Shaping a nanobody interface against PqqD

The target is bacterial coenzyme PQQ synthesis protein D (PqqD): MNLNQTVIFVETVFAQKVDGEMVLLDMESENYFGLDEVGTAIWQAMQEYGTLQEVFNALLEQYAVEEEVLKKDLSDFVDKLVESGLVEVKEN

The starting binder is a 116-residue nanobody: QLQLVESGGGLVQAGGSLRLSCTASGSVIFMGWFRQGPGKEREFVAVIGAIDGTTYYVDSVKGRFTISRDNAKNTLYLQMNSLKSEDTAVYYCAAVGVLEPLALYWGKGTRVTVSS

Backbone model:
């Protein structure tokens, strides 16, 4: 993951938020994914902001967390979404 | 355990219409339709979000099929118009439930046969 990248959402993934947690259905694979509260916050920030740098900055303002911890958690989360086919990343 | 019961399948001539129904026994996050034609793998048809009502359709049915939901009856509908022979399949209702475990549940299916 590179903070200059932009996340592209895969169009076959359908999402609903239930009790503060996002549930995703990939209609092509018929797989479903639940995001916990932190994963939901990251998912929603990625939809609101353009680059991962902007996402990182927004999350850093919201949470009492060290920069290196947040950067690792954001990187791990995005990498997992890419590996699961739920998002793609694109250079700016 | 979420239970899904489909109805409304049948034999219809090409160009005709049918409406499928599916009633869920409990609260759902998503409901949708998948279908399996003769000798083919199951494929997605349409989905609706139970909370916000957002819909999505596979390209081959856009403009012909309409998915909708009656929240009071906990019932999913698929209005199928301008039916073609390639729409012949067993149609399965599917849903993701609100209660744990988070799982995709399937009905037994209802058969639709479109004749020329």
């Amino acid at each position: 993951m590179n903070l200059n990248q932009t996340v592209i959402f895969v169009e076959t993934v359908f999402a609903q938020k239930v009790d503060g947690e996002m549930v995703l259905l990939d209609m092509e694979s018929e797989n479903y994914f639940g995001l916990d509260e932190v994963g939901t916050a990251i998912w929603q920030a990625m939809q609101e902001y353009g680059t991962l740098q902007e996402v990182f900055n927004a999350l850093l303002e919201q949470y009492a967390v060290e920069e290196e911890v947040l950067k690792k958690d954001l990187s791990d989360f995005v990498d997992k979404l890419v590996e699961s086919g739920l998002v793609e990343v694109k250079e700016n | 355990q979420l239970q899904l019961v489909e109805s409304g399948g049948g034999l219809v001539q090409a160009g005709g219409s049918l409406r499928l129904s599916c009633t869920a026994s409990g609260s759902v996050i998503f409901m949708g339709w998948f279908r399996q034609g003769p000798g083919k793998e199951r494929e997605f048809v349409a989905v609706i979000g139970a909370i916000d009502g957002t819909t999505y359709y596979v390209d081959s049915v856009k403009g012909r099929f309409t998915i909708s939901r009656d929240n009071a009856k906990n019932t999913l509908y698929l209005q199928m118009n301008s039916l073609k022979s390639e729409d012949t399949a067993v149609y399965y209702c599917a849903a993701v439930g609100v209660l744990e475990p988070l799982a995709l549940y399937w009905g037994k299916g209802t058969r639709v046969t479109v004749s020329s």

The site lies mostly on target strands, where Phe14, Val18, Val23, Leu25 and Tyr32 offer hydrophobic surface alongside polar Gln16 and acidic Glu30, with Met27 in a loop. Numbering is sequential along each chain and follows no antibody scheme. All structures and outcomes here are computed predictions that no experiment has tested. Every replacement is in the binder, and each mutant is compared with the parent sequence, meaning the best design so far.

Gly49→Ser + Asp52→Glu + Thr54→Glu is predicted to bind worse. In the parent sequence, Asp52 hydrogen-bonds to target Gln16 and Thr54 rests on target Phe14, while Gly49 only grazes them. The mutant has no reliable bound structure, but lengthening one acid and placing another beside an aromatic ring could both be costly.

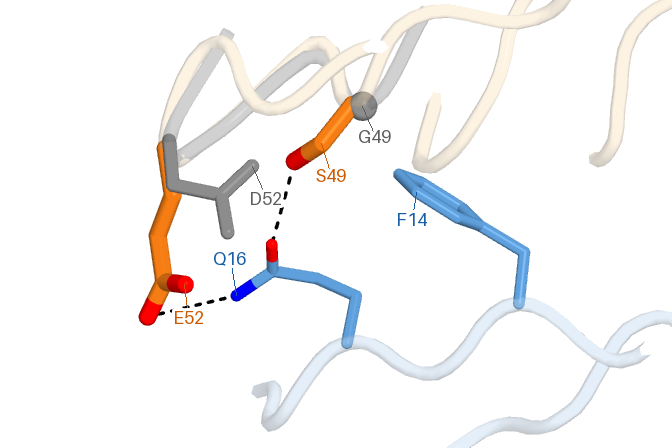
Gly49→Ser and Asp52→Glu near target Phe14 and Gln16, with old side chains gray, new ones orange and target residues blue. Dashes in these pictures mark polar contacts in a single prediction; only those that persist from model to model count as bonds in the text.

With Ile29→Leu + Phe30→Asp + Gly49→Asn, predicted binding is much weaker. Binder Ile29 normally lies against target Gln16, Val18 and Val23, and Phe30 covers target Phe14, Ala15, Gln16, Val23 and Leu25. The mutant cannot be placed with confidence. A carboxylate in that largely nonpolar patch is the likeliest culprit, though it is not tested alone.

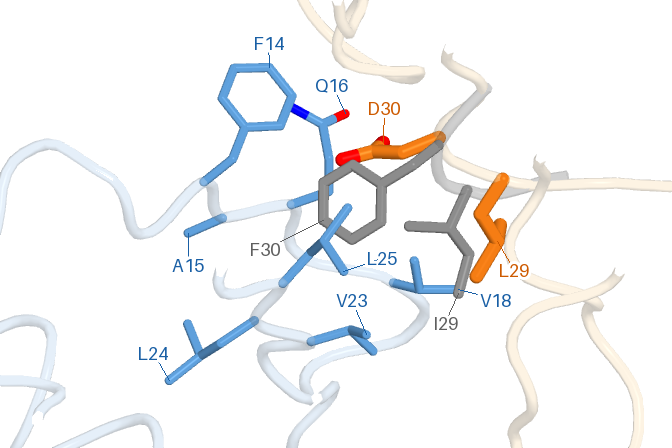
Phe30→Asp and Ile29→Leu laid onto the parent pose, near target Phe14, Gln16, Val18, Val23 and Leu25.

Phe30→Ile + Gly49→Gln + Tyr56→Val is predicted to diminish binding sharply. It removes the ring at binder position 30 and shortens the side chain that meets target Met27. No dependable pose emerges, so lost packing is only a plausible explanation.

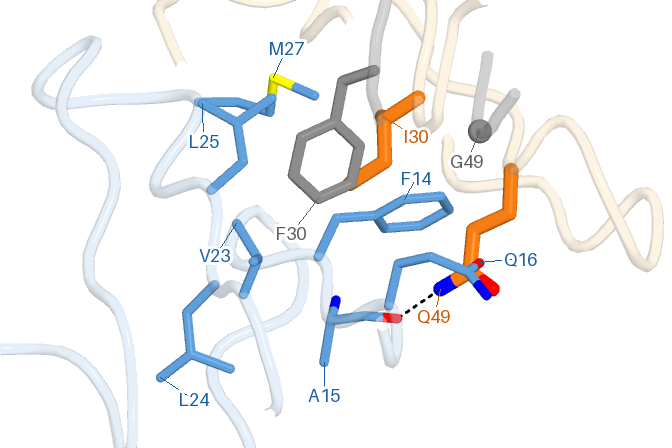
Phe30→Ile and Gly49→Gln with target Phe14, Gln16, Leu25 and Met27.

Phe30→Val alone is predicted to bind far worse, and its placement is uncertain. Valine is still hydrophobic, which suggests that spanning the patch from target Phe14 to Leu25 also takes the reach and flat shape of phenylalanine.

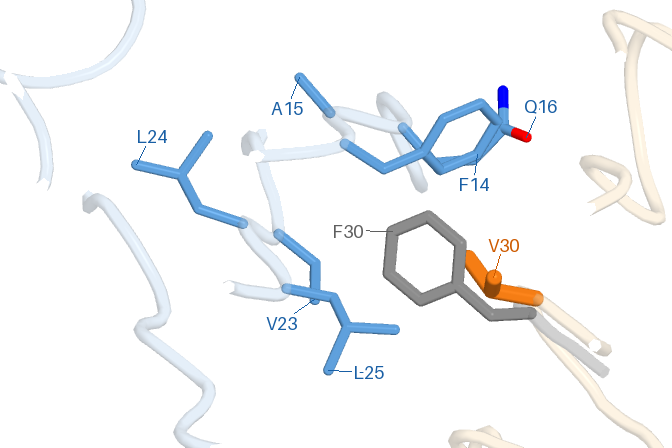
Phe30→Val among target Phe14, Ala15, Gln16, Val23 and Leu25.

For Gly49→Leu + Ile51→Phe + Val96→Leu, predicted binding is much weaker. Beforehand, binder Ile51 makes a backbone hydrogen bond with target Gln16, and Val96 has no consistent partner. Leu49 might crowd target Phe14 and Gln16, but there is no trustworthy complex to check.

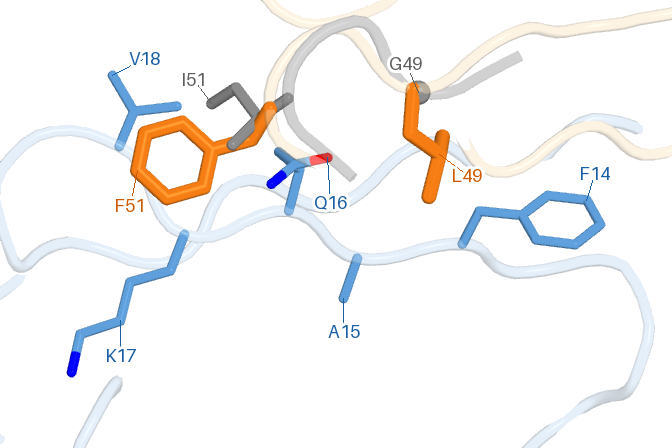
Ile51→Phe and Gly49→Leu along target Phe14 through Val18.

Thr54→Tyr is predicted to bind worse. The threonine sits against target Phe14, and the mutant yields no clear binding mode. A ring may be hard to accommodate in this setting, though the contacts do not show why.

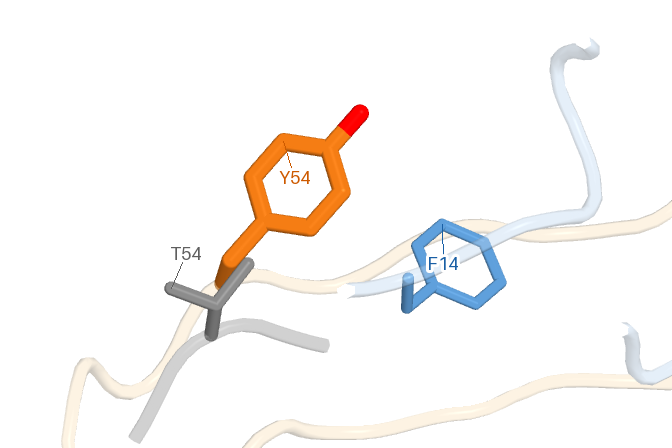
Thr54→Tyr beside target Phe14.

Gly49→Asn + Val96→Leu + Glu100→Arg is predicted to boost binding and becomes the parent sequence. Asn49 hydrogen-bonds to target Gln16, Leu96 reaches target Tyr32, and Arg100 brushes target Val18 and Val23, all from positions that had little or no contact. Binder Tyr56 gains a hydrogen bond to target Glu11, and binder Leu104 now meets target Leu25. In exchange, binder Phe30 leaves target Val23, and binder Ile51 and Asp52 lose their backbone hydrogen bonds with target Gln16. Asn49 and Leu96 each appeared in an earlier losing mutant, where their companions may have hidden a benefit.

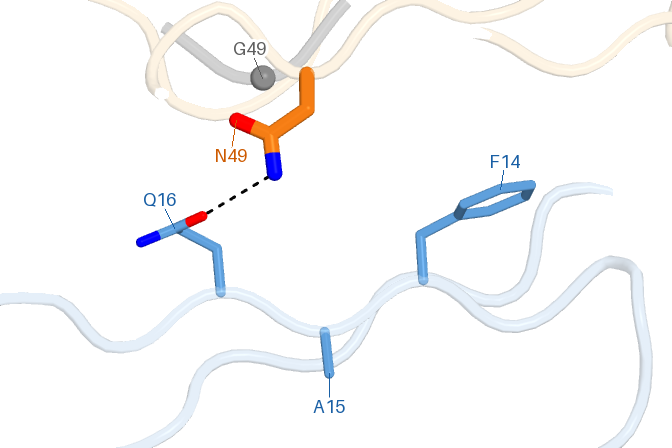
Gly49→Asn near target Phe14, Ala15 and Gln16.

Thr54→Tyr, tried on this new parent sequence, gives stronger predicted binding and is kept. Here Thr54 no longer has a steady contact, and tyrosine reaches target Phe14. The same replacement has thus gone both ways, perhaps because the rearranged interface now leaves room for ring against ring.

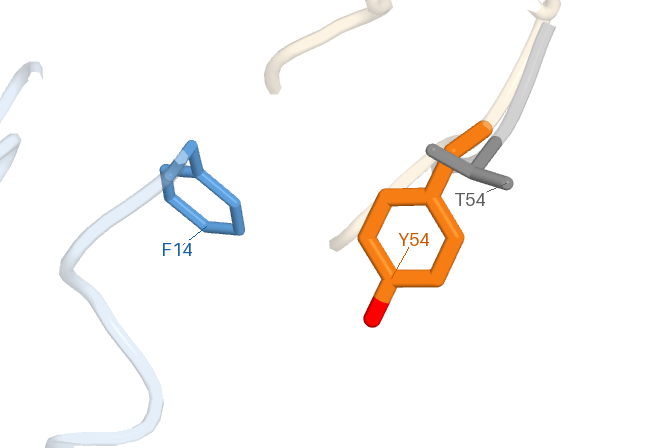
Thr54→Tyr with target Phe14.

Tyr56→Met is predicted to diminish binding. Methionine keeps contact with target Phe14 and also touches target Met27, but cannot replace the hydrogen bond to target Glu11. That polar link seems worth more than the added nonpolar contact.

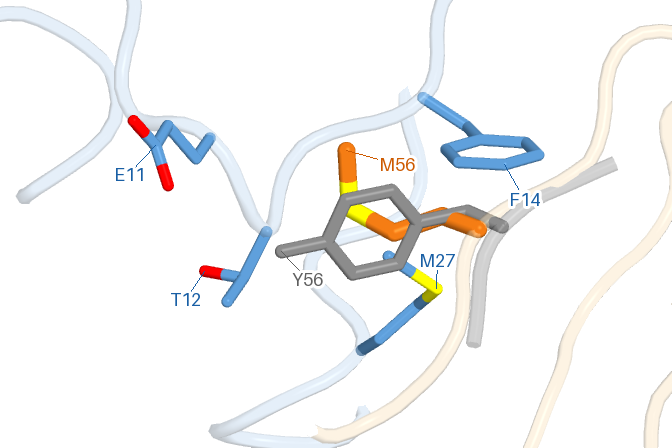
Tyr56→Met among target Glu11, Thr12, Phe14 and Met27.

The reversion Leu96→Val makes predicted binding much weaker. Valine touches target Leu25 instead of Tyr32, and binder Leu104 loses its own contact with Leu25. This isolates Leu96 as important, probably because its extra length reaches the target's ring.

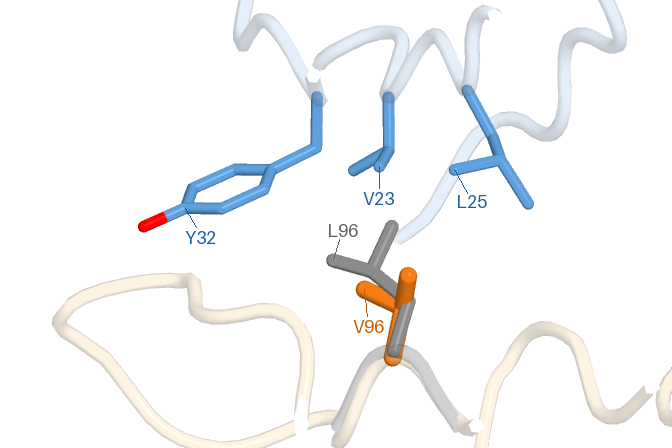
Leu96→Val near target Val23, Leu25 and Tyr32.

Tyr54→His + Leu96→Ile + Arg100→Thr is predicted to bind far worse. It alters the side chains facing target Phe14 and Tyr32 and removes the arginine, which by now forms a salt bridge with target Glu21. Isoleucine branches close to the backbone, as valine does, and may fit poorly, but without a reliable pose or single replacements the blame cannot be divided.

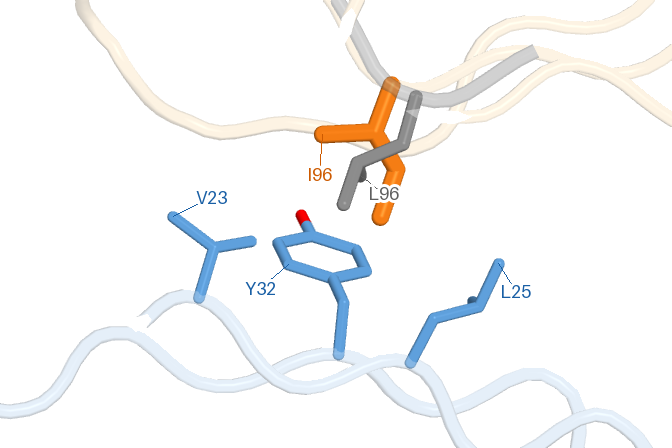
Leu96→Ile near target Val23, Leu25 and Tyr32.

With Ile51→Phe + Val98→Leu + Ala103→Asn, predicted binding is stronger, and all three carry forward. Phe51 keeps isoleucine's contact with target Gln16 and extends to target Val18, which Leu98 also reaches where valine did not. Asn103 turns a glancing contact with target Tyr32 into a hydrogen bond, and binder Leu96 picks up target Leu25. Fuller coverage of nonpolar surface and the new polar link may both contribute.

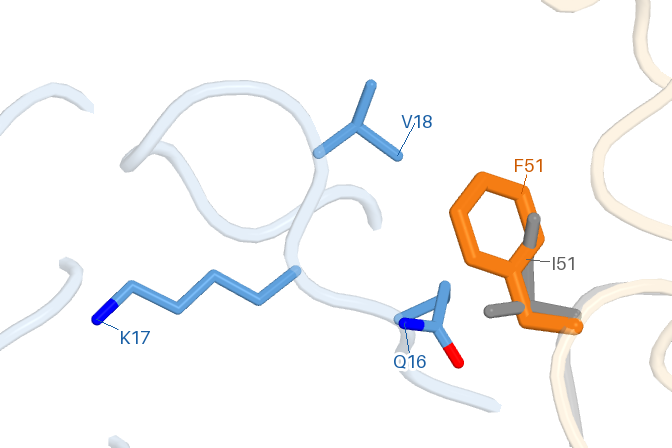
Ile51→Phe beside target Gln16, Lys17 and Val18.

Ile29→Ala + Asn49→Ile + Leu102→Asp is predicted to diminish binding greatly. Although no credible complex results, each change has a likely cost. Alanine offers less surface to target Val18 and Val23, isoleucine's side chain cannot hydrogen-bond to target Gln16, and aspartate puts charge where leucine lay against target Val23 and Tyr32.

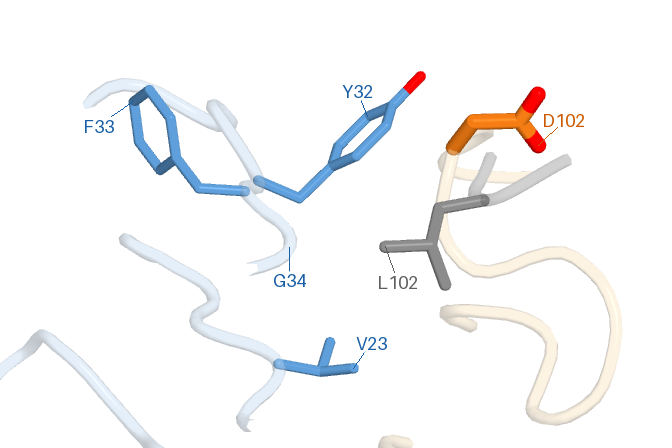
Leu102→Asp laid onto the parent pose, near target Val23, Tyr32, Phe33 and Gly34.

Phe30→Leu + Asn49→Phe + Tyr56→Lys gives far weaker predicted binding. The mutant, whose position on the target is unresolved, gives up the ring at position 30 and the hydrogen-bond partners of target Gln16 and Glu11. Any attraction between lysine and that glutamate apparently fails to compensate.

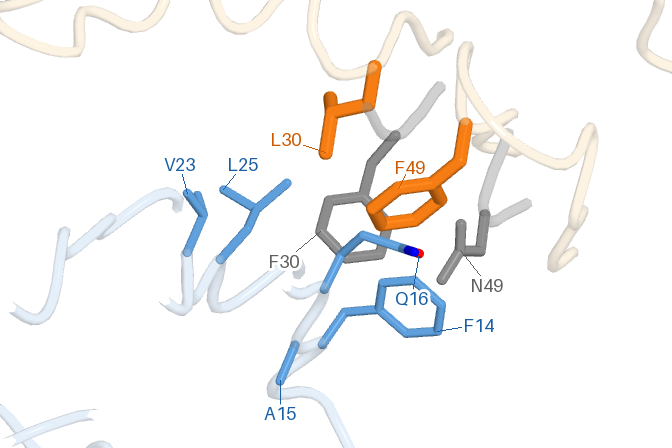
Phe30→Leu and Asn49→Phe with target Phe14, Gln16, Val23 and Leu25.

Val28→Thr + Asp52→Ser + Asn103→Ser is predicted to bind worse. Binder positions 28 and 52 have no lasting target contact before or after. The simplest inference is that Ser103 is too short to keep the hydrogen bond to target Tyr32, which it only skims.

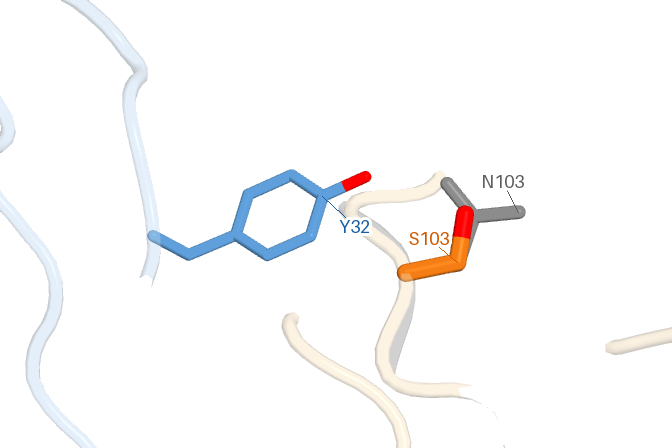
Asn103→Ser beside target Tyr32.

For Asn49→Gly + Leu102→Arg + Asn103→Ser, predicted binding is much weaker. The asparagines' hydrogen bonds to target Gln16 and Tyr32 disappear. Arg102 still lies against target Tyr32 and adds a backbone hydrogen bond there, but loses target Val23. Binder Phe44 also parts from target Thr12 and Phe14, and binder Tyr56 from Phe14, suggesting a wider loosening.

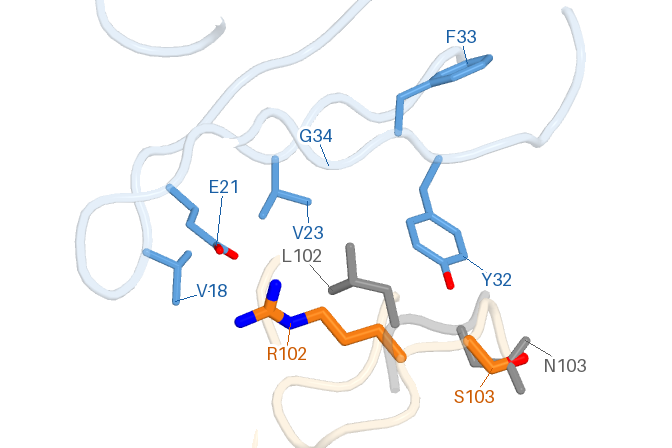
Leu102→Arg and Asn103→Ser near target Val18, Glu21, Val23 and Tyr32.

The best design overall carries Gly49→Asn + Ile51→Phe + Thr54→Tyr + Val96→Leu + Val98→Leu + Glu100→Arg + Ala103→Asn. It is predicted to bind far better than the start, and its interface is modelled with confidence.

Its sequence is: QLQLVESGGGLVQAGGSLRLSCTASGSVIFMGWFRQGPGKEREFVAVINAFDGYTYYVDSVKGRFTISRDNAKNTLYLQMNSLKSEDTAVYYCAALGLLRPLNLYWGKGTRVTVSS

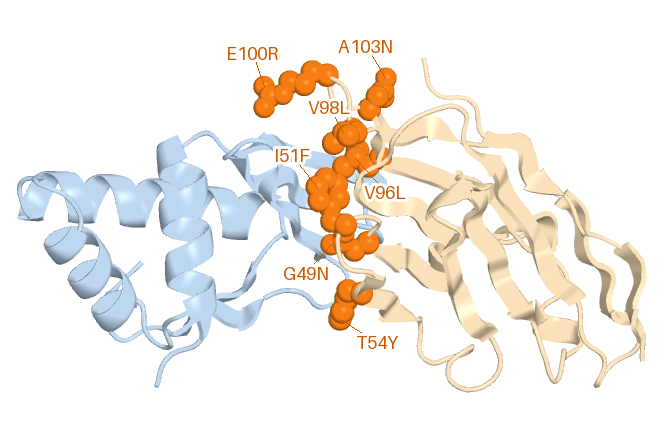
The final complex, with the target pale blue, the binder pale orange and side chains that differ from the start as orange spheres.

Against PqqD, the predictions favor well-fitted hydrophobic side chains over the strands, supported by hydrogen bonds. Single replacements give the clearest evidence: phenylalanine at binder position 30 for the target's Phe14 and Leu25 patch, leucine at 96 for target Tyr32, and tyrosine at 56 for target Glu11. Tyrosine at 54 suits target Phe14, but only after the changes at 49, 96 and 100.

Grouped replacements, with less certainty, favor asparagines at binder positions 49 and 103 for target Gln16 and Tyr32, and sizeable nonpolar residues at 29, 51, 98 and 102 around target Val18 and Val23. The salt bridge from binder Arg42 to target Glu30 is present at both start and finish, as is packing by binder Phe34, Phe44, Val47, Leu104 and Trp106, but none of these is varied. The predictions argue against shrinking binder positions 30 or 96, giving up the hydrogen bonds at 49, 56 or 103, and, more tentatively, putting charge at 30 or 102.